# Side-chain swaps in a nanobody designed against a Clostridium innocuum aminotransferase-fold enzyme

Target, an aminotransferase class I/II-fold pyridoxal phosphate-dependent enzyme from Clostridium innocuum: MDGGEGLAEGFEPLHQCQQKTAQHYLKTQLPELHAVESQATYLLWIDCHVLHPFVDQFCDFLHKEHGLLVSKGSAYGKSGEDFIRINIACPNALMRTGLKRLSKGYRAFTKQFSECR

Starting nanobody, numbered sequentially along the chain: EVQLVESGGGLVQPGGSLRLSCAASGYTISDLITGWYRQAPGKGREFVAAIMWGGLTSYADSVKGRFTISRDNSKNTVYLQMNSLRAEDTAVYYCAARFLLYGRHYYWGQGTQVTVSS

Structure prediction before any mutation:
């Protein structure tokens, strides 16, 4: 397992900085997925509706092929089925590694579509 | 300008089987996410099954183990094999397709009626 549990709670300024860093990364490097603004600052919810209805399979692919364990939004009911959740209460280096794996995993998961064009 | 034509619906007894077909034209189906949705009277349209290029499939919980989606690229057609049919499967079944890269716009067929009745 390359993902840590992270800290349960931390000081508000640290989690806000990591939220902003992660949201900026997604906006610039993976704009097809949309971070959901959240008051639960150690959790990052990501809208993966572009992959509907394959979001659970995407999560499995990330874990199996890219070493990234994310929480399936489907575990939280039908309203969450197109979302994934990442714990970002961890050192910045580990967070950046996870975001890079997410981006690479997304591109690999969708690769056959991009290369056919 | 993707066009989808469903066929294979009909009346069947509980426990029976039907195979639906969705013939696509105007684009190659291997470049699409293609699937089936259904709508019973008075209800919203609900997801049934989908197939991605490369053969990855997804199913609604209510049909897992009973329905199988498949694709024949040479015929530009997607199939839904429906086994062990139940009264609650009664609905109009719609074929739907979309491009992954062009957002969430769906192309819809006109639908085919499936009625499961004793």
């Amino acid at each position: 397992m390359d993902g840590g549990e992270g800290l349960a709670e931390g000081f508000e300024p640290l989690h806000q900085c990591q939220q902003k860093t992660a949201q900026h990364y997604l906006k610039t490097q993976l704009p097809e997925l949309h971070a959901v603004e959240s008051q639960a600052t150690y959790l990052l919810w990501i809208d993966c509706h572009v992959l509907h209805p394959f979001v659970d399979q995407f999560c499995d692919f990330l874990h199996k092929e890219h070493g990234l364990l994310v929480s399936k939004g489907s575990a939280y009911g039908k309203s969450g089925e197109d979302f994934i959740r990442i714990n970002i209460a961890c050192p910045n280096a580990l967070m950046r590694t996870g975001l890079k794996r997410l981006s690479k995993g997304y591109r690999a998961f969708t690769k056959q579509f991009s290369e056919c064009r | 300008e993707v066009q989808l034509v469903e066929s294979g619906g009909g009346l069947v007894q509980p426990g029976g089987s039907l195979r639906l077909s969705c013939a696509a034209s105007g684009y190659t189906i291997s470049d699409l996410i293609t699937g089936w949705y259904r709508q019973a009277p008075g209800k919203g349209r609900e997801f049934v099954a989908a197939i991605m290029w490369g053969g990855l499939t997804s199913y609604a919980d209510s049909v897992k183990g009973r329905f199988t989606i498949s694709r024949d690229n040479s015929k530009n057609t997607v199939y839904l094999q429906m086994n062990s049919l139940r009264a609650e499967d009664t609905a109009v079944y719609y074929c739907a397709a979309r491009f992954l890269l062009y957002g969430r716009h769906y192309y819809w067929g006109q639908g085919t009626q499936v009625t499961v009745s004793s």

All structures and binding outcomes described here were computed, not measured.

1. The first round made the CDR3 swap L101I, which was predicted to be neutral. The leucine had only grazed target S114, and the isoleucine made similarly faint contact with target V50. Neither isomer appeared to contribute much, and the starting design remained the running best.

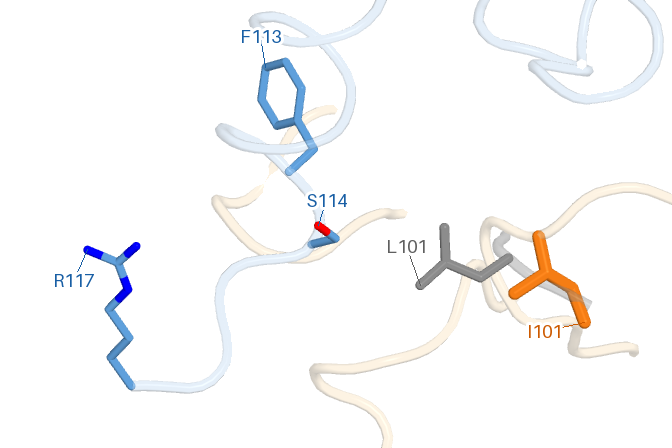
L101I near target F113, S114 and R117, with the old side chain in gray, the new one in orange and target residues in blue. Each close-up shows one of several predicted models, with close polar atoms joined by dashes; only those that persist from model to model count as bonds in the text.

2. With L56Q in CDR2, predicted affinity decreased. The leucine had rested against target F54, Q57 and F109, whereas the variant could not be placed reliably. A polar amide was probably a poor substitute for a hydrocarbon beside aromatic rings.

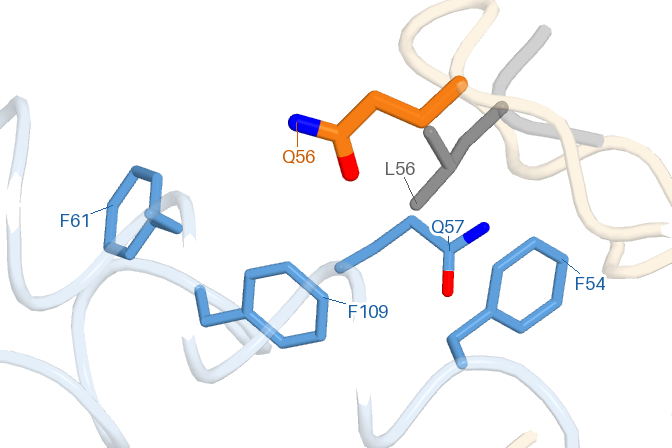
L56Q with target F54, Q57, F61 and F109.

3. M52L, also in CDR2, left computed binding about level. The methionine had reached target F54, F109 and F113, and the leucine kept F54 and F113. Binder W53 gained contact with target S114 and binder L101 with target T110, while the salt bridge from binder D31 to target R117 disappeared. These changes may have offset one another, and the swap was not kept.

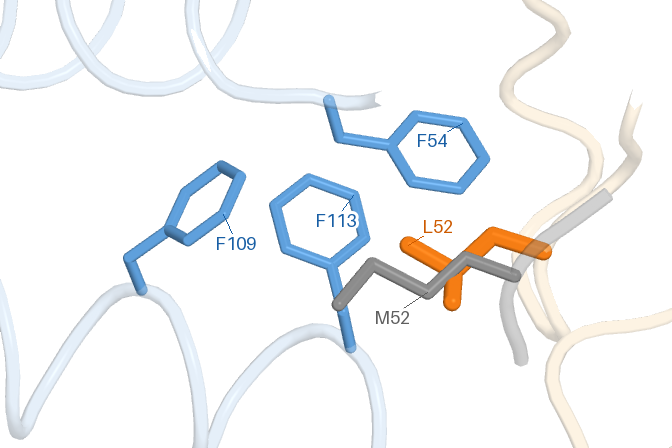
M52L with target F54, F109 and F113.

4. R98T in CDR3 weakened predicted binding. The arginine had hydrogen-bonded to the backbone of target V50 and H52, where a helix gives way to a loop. No dependable pose emerged with threonine, which was probably too short to make those bonds.

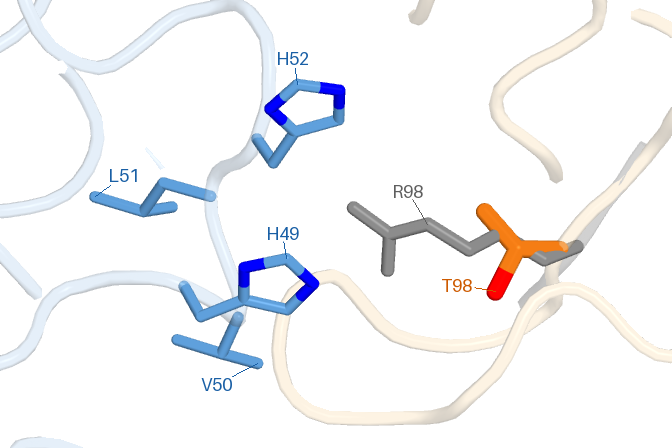
R98T, laid onto the earlier design's pose, with target H49, V50, L51 and H52.

5. Predicted affinity also fell with R98L, and the binding mode was again uncertain. Leucine offers more hydrophobic surface than threonine but cannot donate side-chain hydrogen bonds. This suggested that nonpolar bulk could not replace the arginine's bonds to the target backbone.

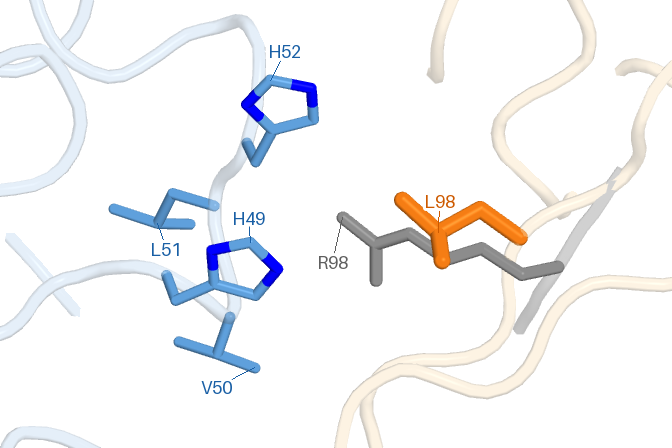
R98L, laid onto the earlier design's pose, with target H49, V50, L51 and H52.

6. The CDR3 swap L100E made little difference to predicted affinity. The leucine had lain against target T110 and F113, but the glutamate found no steady partner. Binder framework residue E46 gained a salt bridge to target K78, and binder L101 met target L51 and F54. These gains may have balanced the losses, which included hydrogen bonds from binder T57 to target Q57 and from binder R98 to target V50. The running best was unchanged.

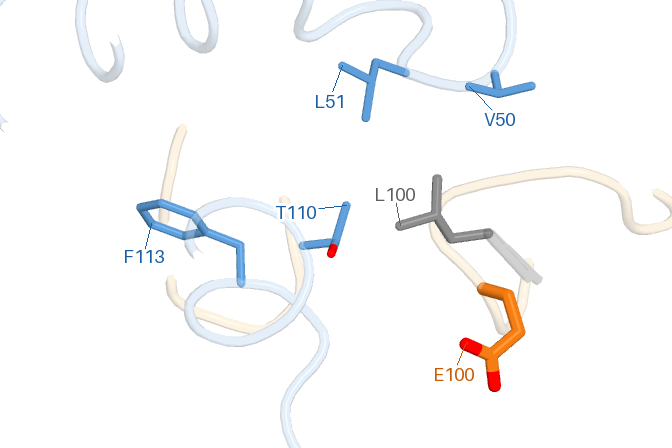
L100E with target V50, L51, T110 and F113.

7. L100T was likewise predicted to be neutral and was not retained. The threonine gave up the leucine's packing and only brushed target R117. Binder F47, L101 and Y102 picked up target H52, L51 and V50, respectively, while binder S58 lost its packing against target P53. Contacts at position 100 thus seemed replaceable.

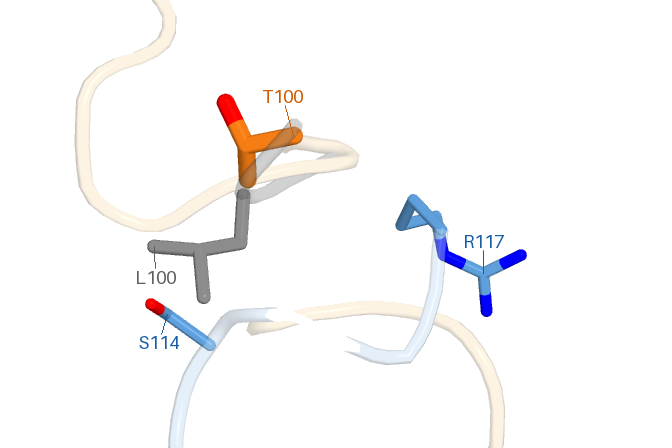
L100T, with the old binder laid onto the new pose, near target S114 and R117.

8. Computed binding went down with R98E, which gave no trustworthy pose. Arginine donates hydrogen bonds to backbone carbonyls, such as those of target V50 and H52, whereas a carboxylate cannot. The threonine, leucine and glutamate results together pointed to a need for a long hydrogen-bond donor.

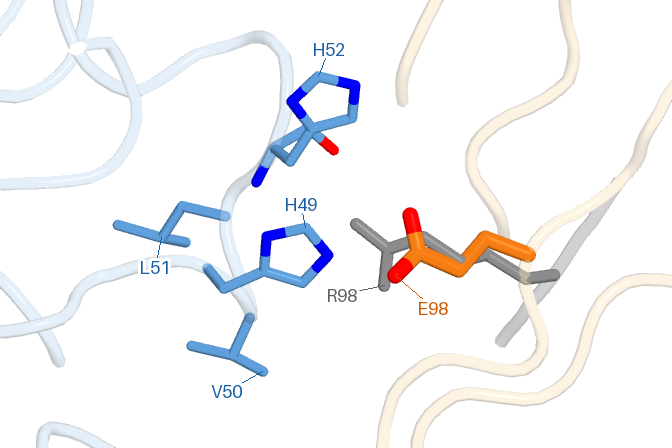
R98E, laid onto the earlier design's pose, with target H49, V50, L51 and H52.

9. A50V in CDR2 was predicted to be deleterious. The alanine's methyl group had sat against target P53 and F54, and the valine variant did not settle into a clear pose. Since both residues are nonpolar, the likelier problem was too little room for a branched side chain.

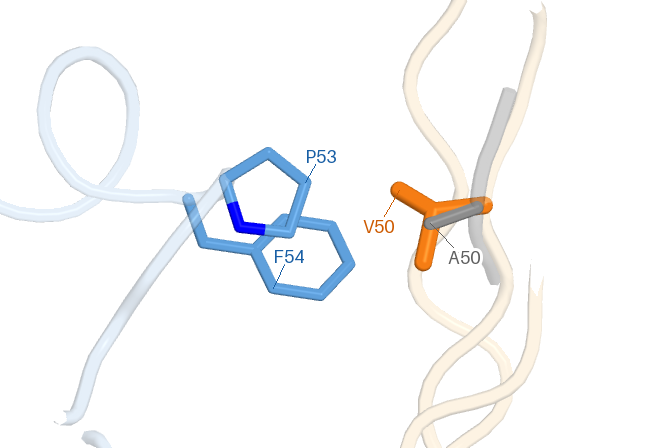
A50V with target P53 and F54.

10. Swapping in histidine with M52H lowered predicted affinity and left the complex poorly defined. Methionine had fitted among target F54, F109 and F113, and leucine had been tolerated. A rigid, polar ring may have been harder to accommodate among these phenylalanines.

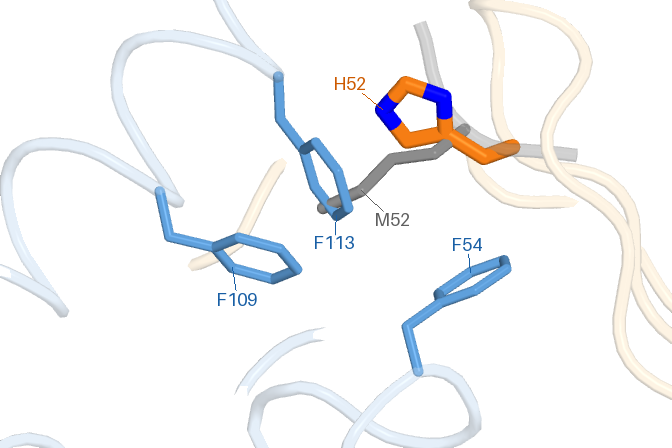
M52H with target F54, F109 and F113.

11. Predicted affinity rose with W53R/F99K. In CDR2, the tryptophan had leaned on target Q112 and F113. The arginine instead hydrogen-bonded to the backbone of target S114 and E115 and lay along E115, a plausible fit for a long, positive side chain beside an acidic loop residue. Position 99 in CDR3 had no steady target contact before or after. The contacts pointed to the arginine, but neither swap was tested alone. The pair became the running best.

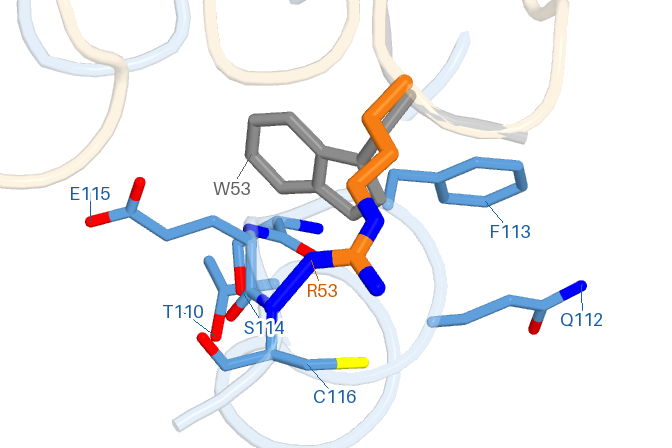
W53R with target T110, Q112, F113, S114, E115 and C116.

12. M52H/R53L made predicted binding far weaker than that of the new running best, with no reliable pose. It removed the methionine from target F54, F109 and F113, along with the arginine that bonded to target S114 and E115. M52H had already been unfavorable alone. Losing the arginine may have added to the drop, but R53L was not isolated.

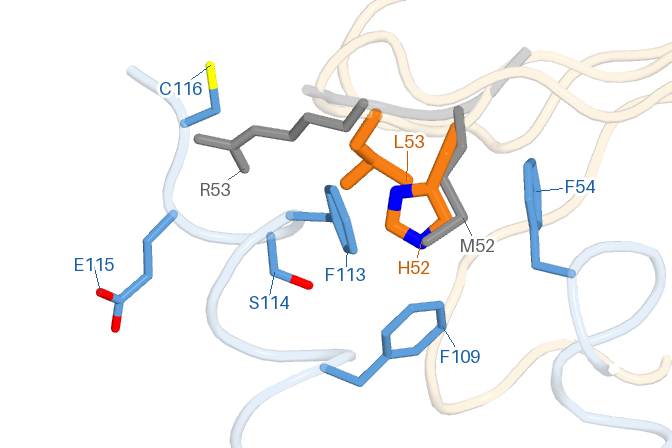
M52H/R53L with target F54, F109, F113, S114, E115 and C116.

13. For L56Y, computed binding went down. In the running best, the leucine touched target F54, Q57, F109 and F113, but the tyrosine variant's placement was uncertain. Considered with L56Q, this suggested that the site suited a medium-sized aliphatic group better than a polar amide or a bulky phenol.

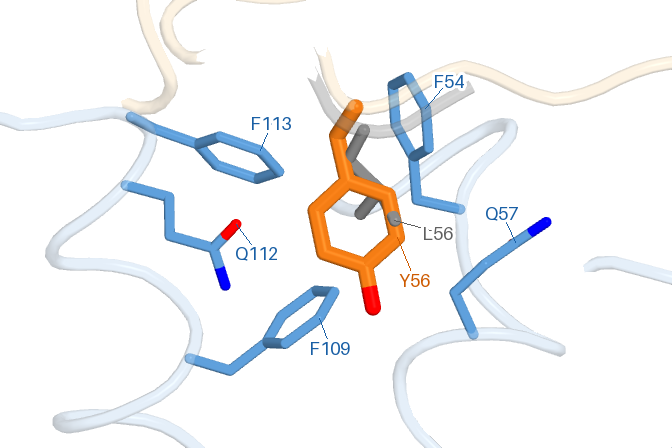
L56Y with target F54, Q57, F109, Q112 and F113.

14. G54T in CDR2 increased predicted affinity. The glycine had made no steady contact, whereas the threonine met target F113, probably covering more of that ring. Elsewhere, binder E46 paired with target K78, binder F47 reached target H52 and binder L101 reached target F54. Binder S58 and L100 lost packing against target P53 and L51, respectively. The swap joined W53R/F99K in the running best.

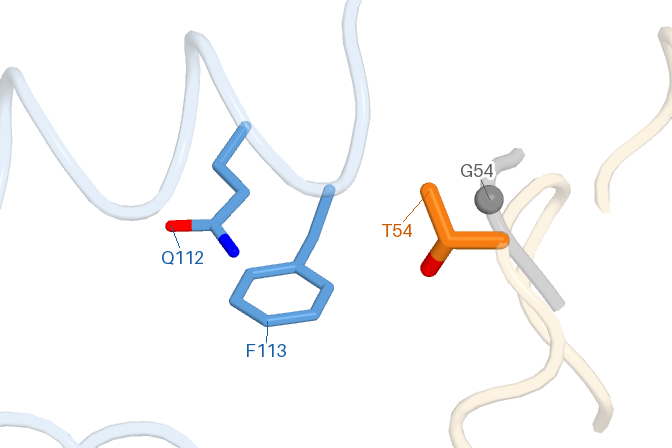
G54T with target Q112 and F113.

15. Predicted binding was essentially unchanged by M52S. The serine kept contact with target F54 and F113 but not F109. Binder L101 took up contact with target F113 as binder T54 lost it, and binder D61 came close to the like-charged target D56. Tolerance of serine suggested that shape, more than polarity alone, had been histidine's problem. Methionine stayed in the running best.

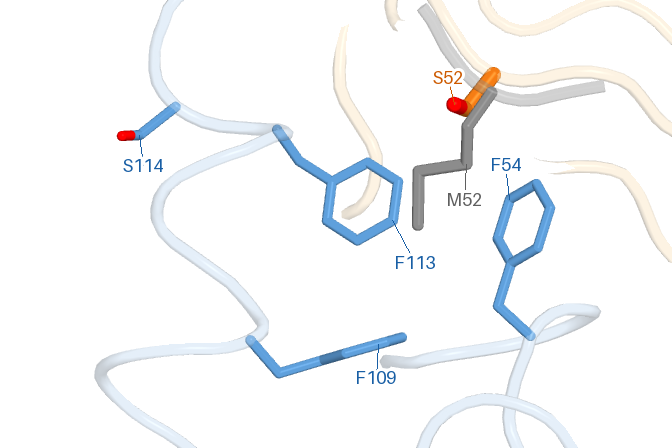
M52S with target F54, F109, F113 and S114.

16. D31W/L101N was predicted to be neutral. In CDR1, the aspartate had by now only skimmed target C116, and the tryptophan settled against target E115. In CDR3, the asparagine traded the leucine's packing on target L51, F54 and S114 for glancing contact with F113 and E115. The pose shifted, adding hydrogen bonds from binder Y27 to target E115 and from binder T54 to target Q112, but separating binder A50 from target F54, among other changes. Gains and losses may have cancelled, and neither swap was carried forward.

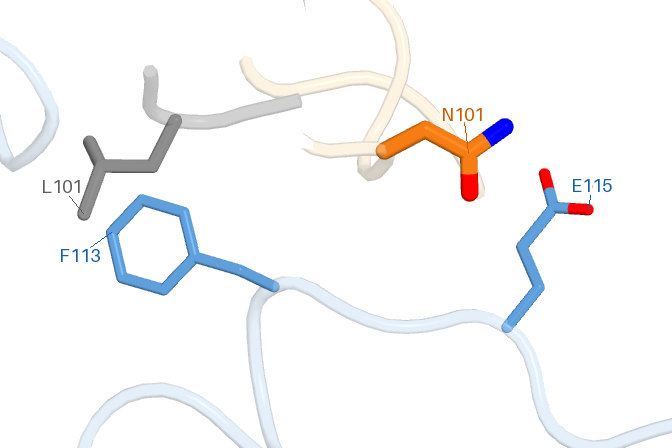
L101N, with the old binder laid onto the new pose, near target F113 and E115.

17. With M52I, predicted binding was stronger. The isoleucine kept target F54 and F113 and exchanged F109 for Q112. As the pose shifted, binder I33 moved from target F54 to F113, while binder R53 gained a hydrogen bond to the target K111 backbone and contact with Q112. The contacts of binder E46 with target K78 and binder F47 with target H52 were lost. The compact, beta-branched side chain may have seated CDR2 better against the end of the target helix. This design became the running best.

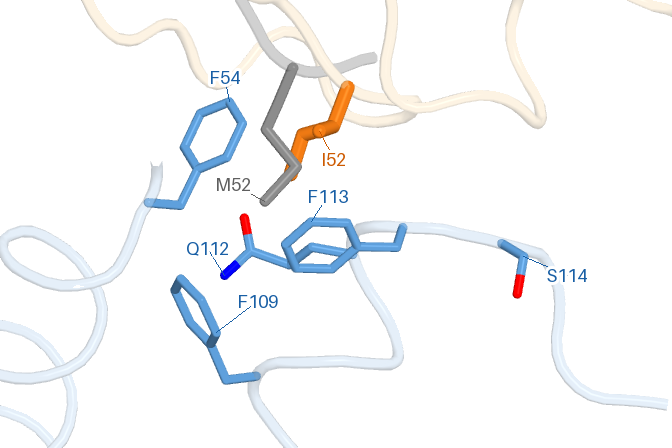
M52I with target F54, F109, Q112, F113 and S114.

18. Predicted affinity fell sharply with I52S/R98T. The serine touched target F54 and F113 but not Q112, and the threonine had no steady contact to replace the arginine's bonds to target V50 and H52. In the shifted pose, binder I33, E46 and F47 regained their earlier partners. However, binder R53 lost target K111 and Q112, and binder T54 lost a backbone hydrogen bond with target Q112. Both swaps probably contributed, since R98T had been unfavorable alone and serine had only matched the methionine that isoleucine surpassed.

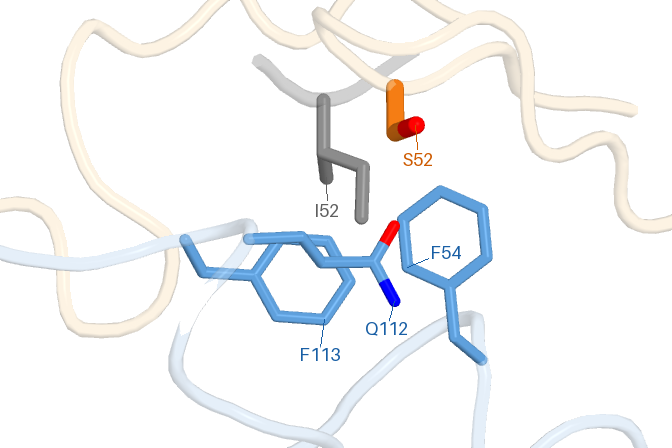
I52S with target F54, Q112 and F113.

The best design overall came from round 17 and carried M52I/W53R/G54T/F99K. Its predicted binding was far stronger than that of the starting design, and its interface was modelled with moderate confidence.

Final design: EVQLVESGGGLVQPGGSLRLSCAASGYTISDLITGWYRQAPGKGREFVAAIIRTGLTSYADSVKGRFTISRDNSKNTVYLQMNSLRAEDTAVYYCAARKLLYGRHYYWGQGTQVTVSS

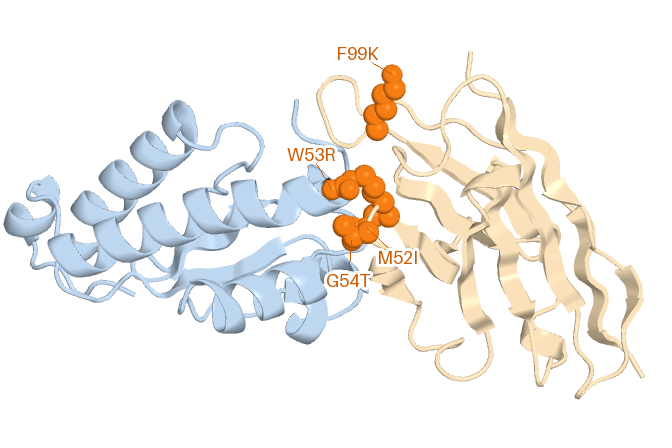
The final complex, with the target in pale blue, the binder in pale orange and side chains that differ from the start as orange spheres.

The predictions favored a binder that covered target P53, F54, F109 and F113 with closely fitting nonpolar side chains: alanine at binder position 50, isoleucine at 52 and leucine at 56, supported by I33 and F47. Around this patch, they favored long hydrogen-bond donors directed at the target backbone, with binder R98 reaching V50 and H52, and binder R53 reaching K111 and S114, although R53 was introduced only alongside K99. A small threonine at binder position 54 both packed against and hydrogen-bonded to target Q112. Binder Y37 bonded to target H52, and binder T57 and S58 to target Q57, but these positions were not varied.

Binder positions 100 and 101 tolerated the swaps tried. The changes to avoid, according to the predictions, were replacing R98, enlarging A50 to valine, placing histidine at 52, and putting glutamine or tyrosine at 56.